# Tuning a minibinder against a plant armadillo repeat protein

The target is an armadillo repeat-containing protein from Pentapetalae, possibly a single domain of it: MEIRLLAKNRPENRLKIAKTGAVKPLISLISSSDSQLQEYGVTAIFNLSLCDENKGLIASSGAIKPLPRALKTGTSMAKENAACALLRLSQLEENKVAIGLSGVIPLLENKIKAVQAGIMKPLVELSAFVLSMLVTVPEAKTAVVEEAGIPVLVEIVEAATNIFCY

The starting design is a helical minibinder of 85 residues: SKEEEQRQQIKTNLEVIYWILTDPEIKRLATADQKHRLGKQMIKMIKGIKKLMKKLGSSEEDEKMVKEVEKLLEENKKEFGTENL

Structure prediction before any mutation:
């Protein structure tokens, strides 16, 4: 049985698999030019990130930098699972700044691409995450306005509206 | 908890609205269309925030911030294209 399926179906396996040293090899797959290997690695890392004890190890092993590229250019499943992995990792406070600065923010601009890729729900949640960064990290305001641009700010605000307007 | 998340979302979104309405760089760099889109969303956010505050109970601090952002939005209604609300 593949590592991604063992981590998906059995929560107790998530910690066990991480302890075997599989995290770094799986992260290296996220950087692969082979879309199927990238999808496998992203999916495995997302499933392992569902275990709170793994979130620190996954981030310190270098997962945060390659995940935005998978979100941008991966298969539909890789895009969705990369967004979900970033969201799960952001639940650990010490990971939030690294995720906000990982290059994910510019990727939130194109709602049409996200709808076509089937990742609209993760986009909404990532947008809410970015709004929390704007409050807590002074550099985040500069990054949004000067680096990502006002069009990205508009998209982030529009995407996040649904979370708290109901 | 879900309630704690919603209370934090209220504070976060009020601070974001305040920032958008007071930042000279956003006003300088945004196009008229972008300002109009932001204005519409800030109004929706304020309405949602007020509904959540009624449902969850609200602090005096949050009530003051809502009134402050509503005042700022009214003062900036022409620039953000919110005159029709």
């Amino acid at each position: 049985m593949e590592i991604r399926l063992l981590a998906k179906n059995r929560p107790e396996n998530r910690l066990k698999i991480a302890k075997t040293g599989a995290v770094k090899p799986l992260i290296s797959l996220i950087s692969s030019s082979d879309s199927q290997l990238q999808e496998y690695g992203v999916t495995a890392i997302f499933n392992l990130s569902l275990c709170d004890e793994n979130k620190g190890l996954i981030a310190s092993s270098g997962a945060i930098k390659p995940l935005p590229r998978a979100l941008k250019t991966g298969t539909s499943m890789a895009k969705e699972n990369a967004a979900c992995a970033l969201l799960r990792l952001s639940q650990l406070e010490e990971n939030k700044v690294a995720i906000g600065l990982s290059g994910v923010i510019p990727l939130l601009e194109n709602k049409i691409k996200a709808v076509q890729a089937g990742i609209m729900k993760p986009l909404v949640e990532l947008s809410a995450f970015v709004l929390s960064m704007l409050v807590t990290v002074p550099e985040a305001k500069t990054a949004v306005v000067e680096e990502a641009g006002i069009p990205v700010l508009v998209e982030i605000v529009e995407a996040a509206t649904n979370i708290f307007c109901y | 908890s879900k309630e704690e998340e919603q209370r934090q979302q209220i504070k976060t979104n009020l601070e974001v609205i305040y920032w958008i309405l007071t930042d000279p760089e956003i006003k300088r760099l945004a196009t008229a269309d972008q300002k109009h889109r932001l204005g519409k969303q800030m109004i929706k956010m304020i309405k949602g925030i007020k509904k959540l505050m009624k449902k969850l109970g609200s602090s005096e601090e949050d009530e003051k911030m809502v009134k402050e952002v509503e005042k700022l939005l009214e003062e900036n209604k022409k620039e953000f294209g919110t005159e029709n609300l």

The site is a helical surface where hydrophobic residues, including L131, V135, V145, I150, L153, V154, V157 and F164, lie beside charged ones such as K141, E155 and E158. Below, residues numbered above 120 are the target's, and the rest are the binder's.

All structures and binding effects here are computed, not measured. Each variant is built on and compared with the baseline, the best design up to that point.

## N13Y/I26D/L52W

N13 in helix 1 and L52 in helix 3 both rest against F164, while I26 in helix 2 lies on V145, I150 and L153. The variant ranks far worse and yields no reliable pose. Putting a carboxylate on a hydrophobic patch is a plausible cause, though the two bulky aromatics could also contribute.

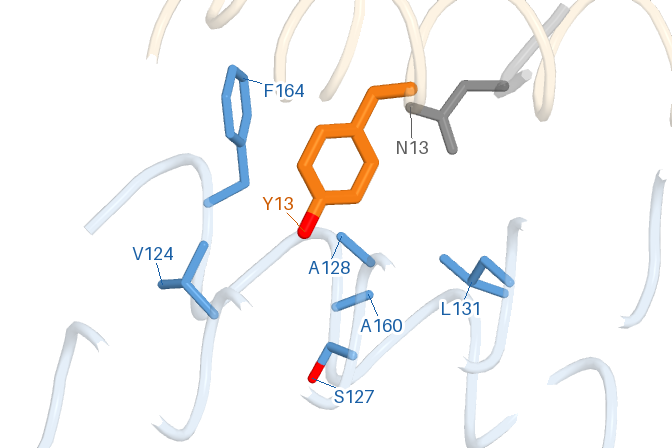
N13Y near the target's A128, L131 and F164, with the old side chain gray, the new one orange and target residues blue. Here and below, any dashes link polar atoms that lie close in one sampled model; the text follows the consensus of the predictions, so the two can differ.

## I26K/Q34E

I26 covers its hydrophobic patch, and Q34 in helix 3 touches I150 and V154. Computed binding drops sharply, again without a dependable pose. Both substitutions bring charge to nonpolar surface, where shedding water is likely to be costly.

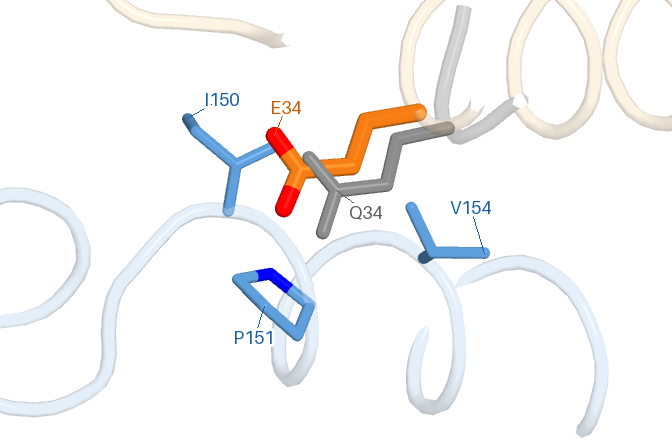
Q34E beside the target's I150, P151 and V154.

## E25K/Q41N/I46T

E25 in helix 2 only grazes V145. In helix 3, Q41 lies against V157 and E158 and hydrogen-bonds to T161, while I46 has no lasting target contact. Together the substitutions are predicted to boost binding, and all three enter the baseline.

K25 leans on V145 and forms a salt bridge with E146, N41 fits against E158 and T161, and T46 stays off the target. Nearby, K44 gains a hydrogen bond to N162 and contact with C165. The shorter amide at 41 may let helix 3 settle closer, but its effect is not isolated.

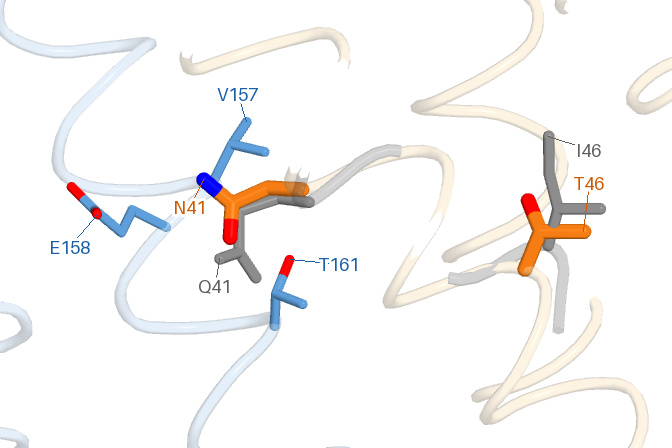
Q41N and I46T, shown with the target's V157, E158 and T161.

## N13D/I20G

Both helix 1 residues make light contact, N13 with L131 and F164, and I20 with L153 and V157. This pair ranks worse. D13 meets F164 and hydrogen-bonds to Y166, but G20 has no steady contact and I26 loses I150. Glycine may loosen the helix enough to outweigh the new bond.

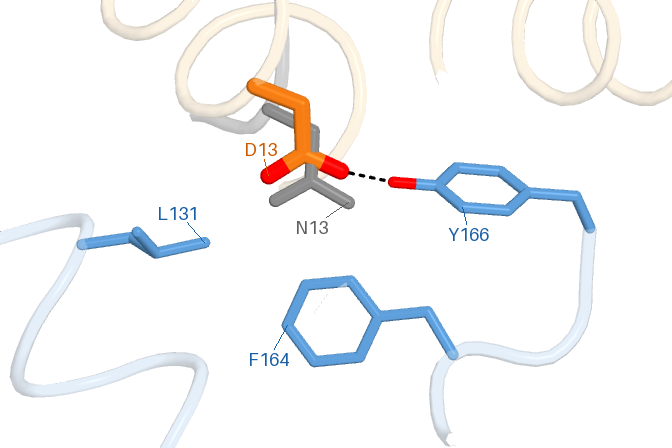
N13D among the target's L131, F164 and Y166.

## N13Y/V16S/M45F

N13 brushes L131 and F164, V16 in helix 1 sits on L131, and M45 in helix 3 covers T161 and F164. Computed binding goes down. Y13 reaches A128, S16 hydrogen-bonds to the backbone of L131, and F45 adds contact with that leucine. However, T12 loses L131 and W19 loses L153, suggesting that the new side chains disturb how helix 1 sits.

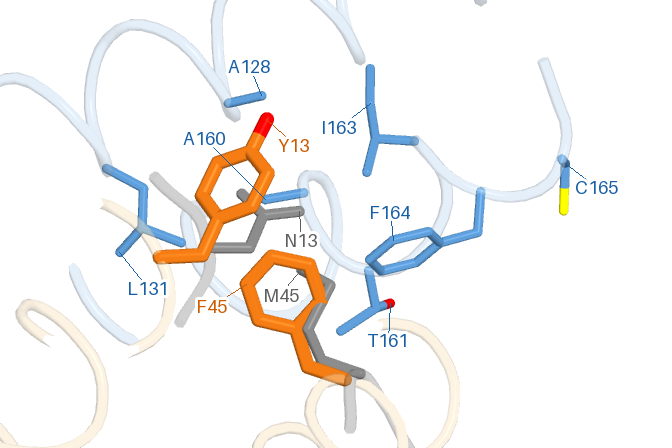
M45F and N13Y with the target's A128, L131, T161 and F164.

## S1G/K25E

S1 is at the binder's tip, off the interface, while K25 touches V145 and pairs with E146. Predicted binding is essentially unchanged, and the baseline stays. G1 remains uninvolved, and E25 keeps V145 without the salt bridge. That bridge therefore seems to matter little, which points to Q41N or I46T for the earlier gain.

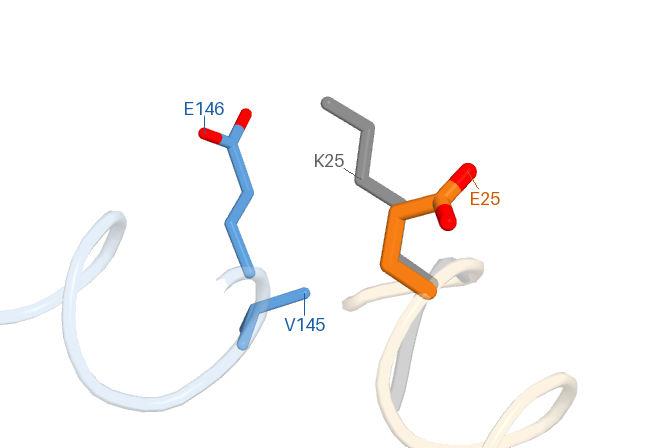
K25E next to the target's V145 and E146.

## E5M/W19F/L52V

E5 has no steady partner, W19 in helix 1 spans K141, V144 and L153, and L52 touches F164. The variant is predicted to bind more weakly. M5 finds no partner, V52 keeps F164, and F19 meets K141 and V145 but misses L153. Smaller side chains may cover less hydrophobic surface, though the loss cannot be pinned on one position.

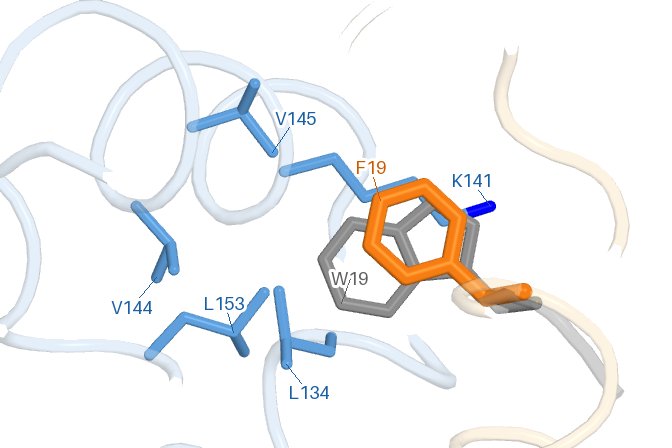
W19F with the target's L134, K141, V144, V145 and L153.

## A30Q/L38F

A30, in the loop before helix 3, skims I150, and L38 in that helix nestles against V154 and V157. These substitutions are predicted to diminish binding greatly. Q30 makes no steady contact, F38 keeps only V154, and the distant Q9 and T12 lose contacts too. The rigid ring may fit poorly where leucine sat, shifting the binder.

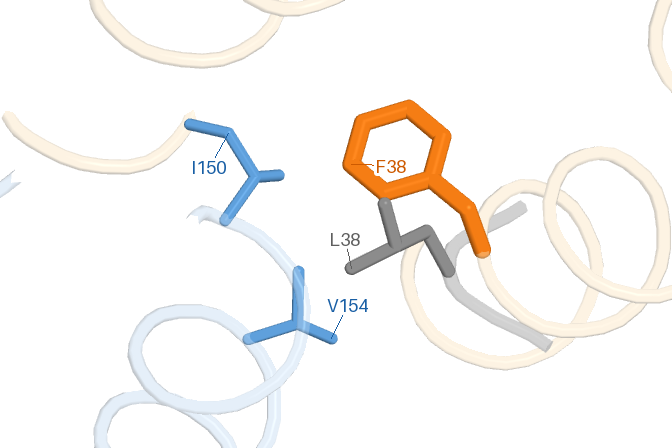
L38F near the target's I150 and V154, with the old binder laid onto the new pose.

## E5K/L38A

E5 is off the interface, whereas L38 lies on V154 and V157. The result ranks much worse. K5 has no steady contact, A38 hardly reaches either valine, and R37 loses its salt bridge to E155. Removing the leucine's hydrophobic packing is the likeliest explanation.

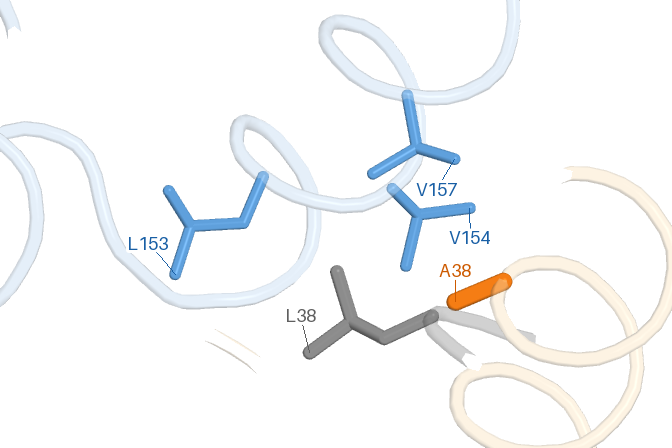
L38A facing the target's L153, V154 and V157.

## Y18H/Q34D

Y18 in helix 1 has no lasting target contact, and Q34 lies against I150 and V154. Computed binding goes up, so both substitutions join the baseline.

H18 stays off the target, D34 keeps the same partners, and R37 gives up its bridge to E155. These contacts do not explain the gain. Aspartate near a helix's start can stabilize it, which might help here, but Y18H could also contribute.

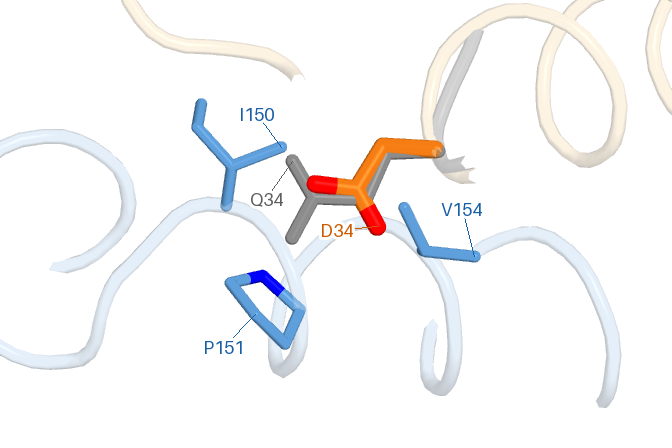
Q34D against the target's I150, P151 and V154.

## L29F/R37Q

L29 in helix 2 rests on I150, while R37 in helix 3 lies along V154 and forms a salt bridge with E158. The variant is predicted to bind far more weakly. F29 moves to V145, and Q37 loses the bridge and most of its contact with V154. Either uncovering I150 or removing the long, positive side chain could account for this.

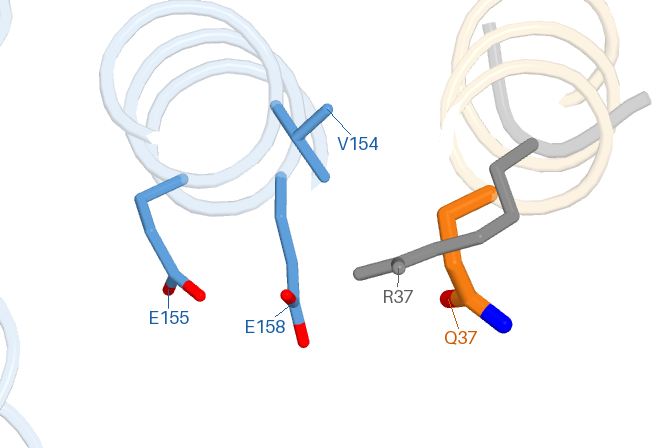
R37Q with the target's V154, E155 and E158.

## E15Q/W19M

E15 in helix 1 touches V135, and W19 now spreads over L134, K141, V145 and L153. The variant ranks about level with the baseline and is not kept. Q15 retains V135, M19 meets V135 and K141, and the binder's D23 gains a salt bridge with K141. Flexible methionine and the new charge pair may together make up for the lost ring.

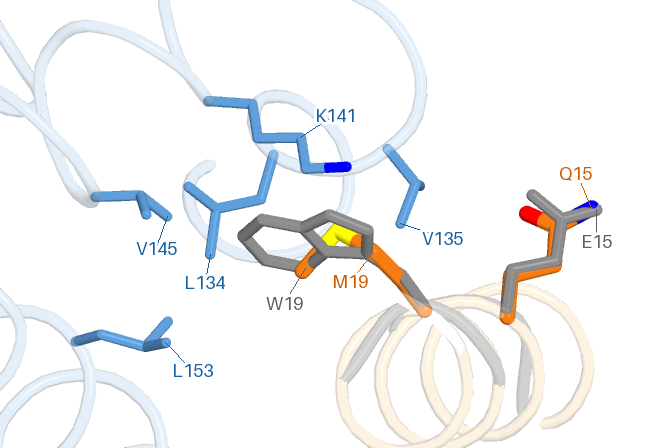
W19M and E15Q with the target's L134, V135, K141, V145 and L153.

## E15Q/N41V

E15 sits on V135, and N41 on E158 and T161. Computed binding falls steeply. Q15 keeps its contact and V41 adds V157, but L38 loses that same valine. Since E15Q was just tolerated alongside W19M, N41V is the stronger suspect. Its branched, nonpolar side chain may crowd L38 and suit the polar neighbors poorly.

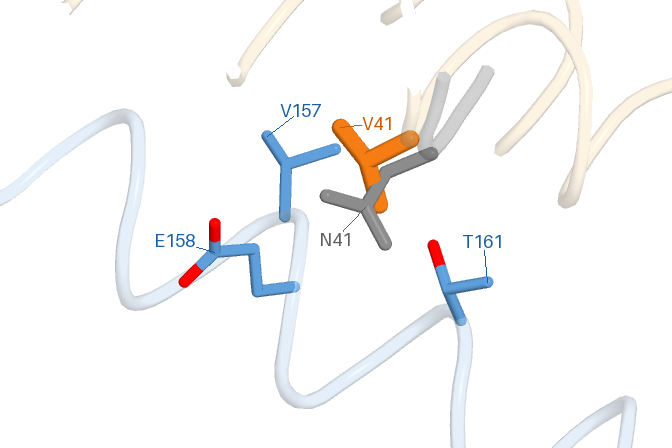
N41V beside the target's V157, E158 and T161.

## E15G/I20K/L38A

E15 contacts V135, I20 just reaches V157, and L38 covers V154 and V157. The combination ranks far worse, with no trustworthy pose. L38A has already accompanied a large drop, and a glycine within helix 1 and a lysine near hydrophobic surface probably add to the cost.

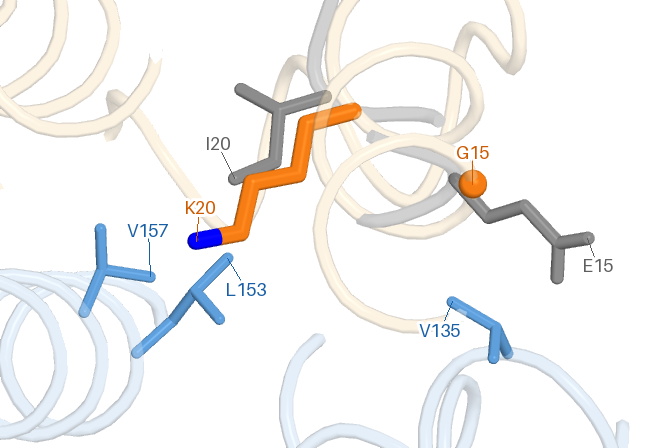
I20K and E15G near the target's V135, L153 and V157, with the variant laid onto the earlier design's pose.

## K25E/A30M/D34Q

K25 pairs with E146, A30 grazes I150, and D34 touches I150 and V154. Predicted binding is much weaker. E25 trades the bridge for contact with V145, M30 settles on I150, and Q34 retains only V154. K25E made little difference earlier, so the likelier causes are methionine crowding the loop or the loss of aspartate at 34.

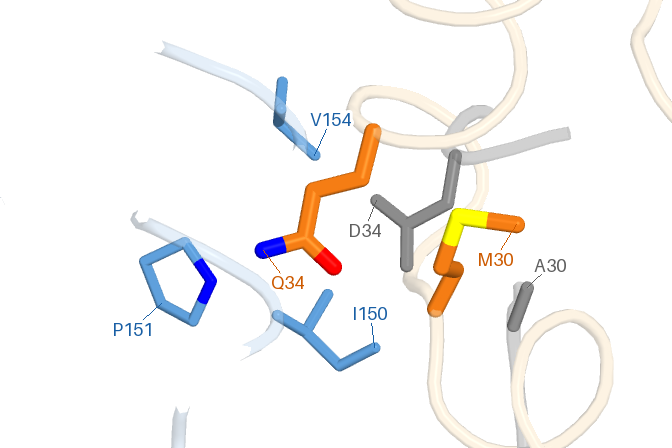
D34Q and A30M around the target's I150, P151 and V154.

## I26K/D34E

I26 lies across V145, I150 and L153, with D34 nearby on I150 and V154. Computed binding goes down by a wide margin. E34 keeps both partners, but K26 holds only I150. As with the earlier charged replacements at 26, the hydrophobic patch probably loses a well-matched cover.

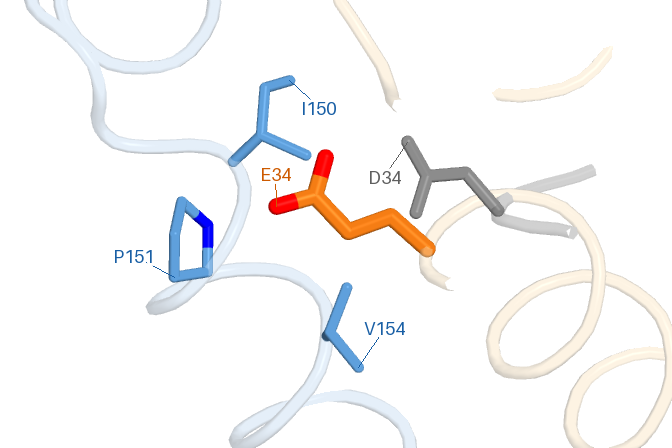
D34E alongside the target's I150, P151 and V154.

## W19Q/L38I/N41L

W19 covers the area around K141 and V145, L38 meets V154 and V157, and N41 meets E158 and T161. This set is predicted to diminish binding severely, and no convincing pose emerges. Glutamine is more polar than tryptophan, isoleucine branches differently from leucine, and leucine lacks asparagine's amide, so any of them could spoil the fit.

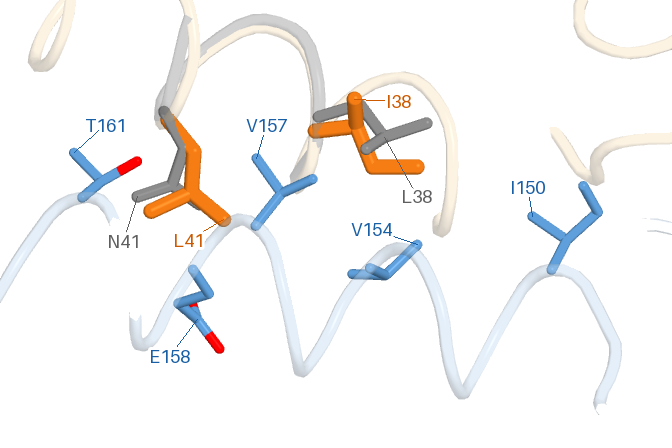
N41L and L38I near the target's V154, V157, E158 and T161, with the variant laid onto the earlier design's pose.

## L29I/D34Q

L29 and D34 both contact I150, and D34 also touches V154. The variant ranks worse. I29 shifts to V145, which W19 and I26 both lose, while Q34 keeps its partners and R37 regains E155. As with L29F, leaving I150 for V145 may be unfavorable, and reversing Q34D could add to the loss.

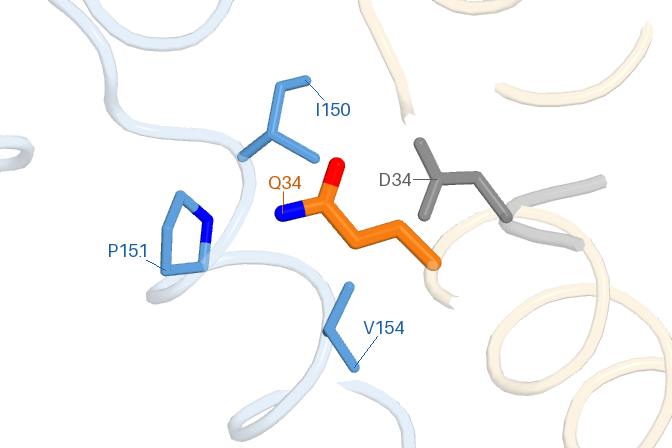
D34Q with the target's I150, P151 and V154.

## What this target wants from a binder

The best design carries Y18H/E25K/Q34D/Q41N/I46T and ranks far better than the start, with a confidently predicted interface: SKEEEQRQQIKTNLEVIHWILTDPKIKRLATADDKHRLGKNMIKMTKGIKKLMKKLGSSEEDEKMVKEVEKLLEENKKEFGTENL

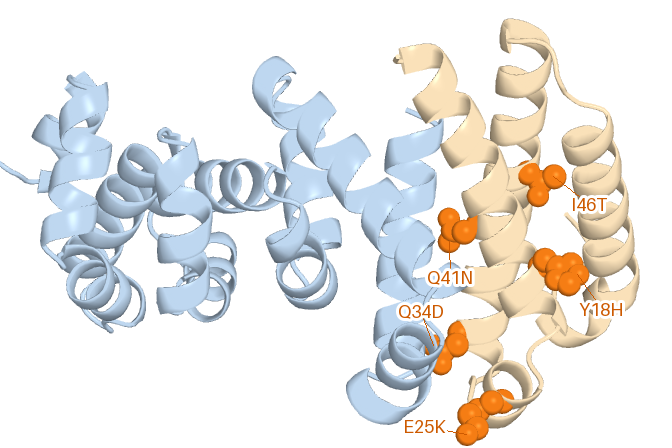
The whole final complex, with the target pale blue, the binder pale orange and side chains that differ from the start as orange spheres.

The predictions favor a well-fitted hydrophobic center: I26 on V145, I150 and L153, L29 on I150, and L38 on V154 and V157. Every variant altering one of these ranks worse, although each also carries other substitutions. Shape seems to matter as well as hydrophobicity, since phenylalanine and isoleucine both fare poorly at 29 and 38.

Along helix 3, the favored set is a short acidic D34, a long positive R37 reaching E158, and a small polar N41 beside E158 and T161. K44 hydrogen-bonds to N162, while the nonpolar M45, I49 and L52 surround F164. In helix 1, T12 and V16 cover L131, and position 19 appears to want a sizable hydrophobic side chain: tryptophan, or methionine as tested with E15Q. The charge at 25 seems dispensable.

The predictions argue against charge at 26, nonpolar branching at 41, bulkier residues at 30 and glycine within helix 1. An added hydrogen bond or contact is no guarantee of better computed binding, especially when the existing packing shifts along with it.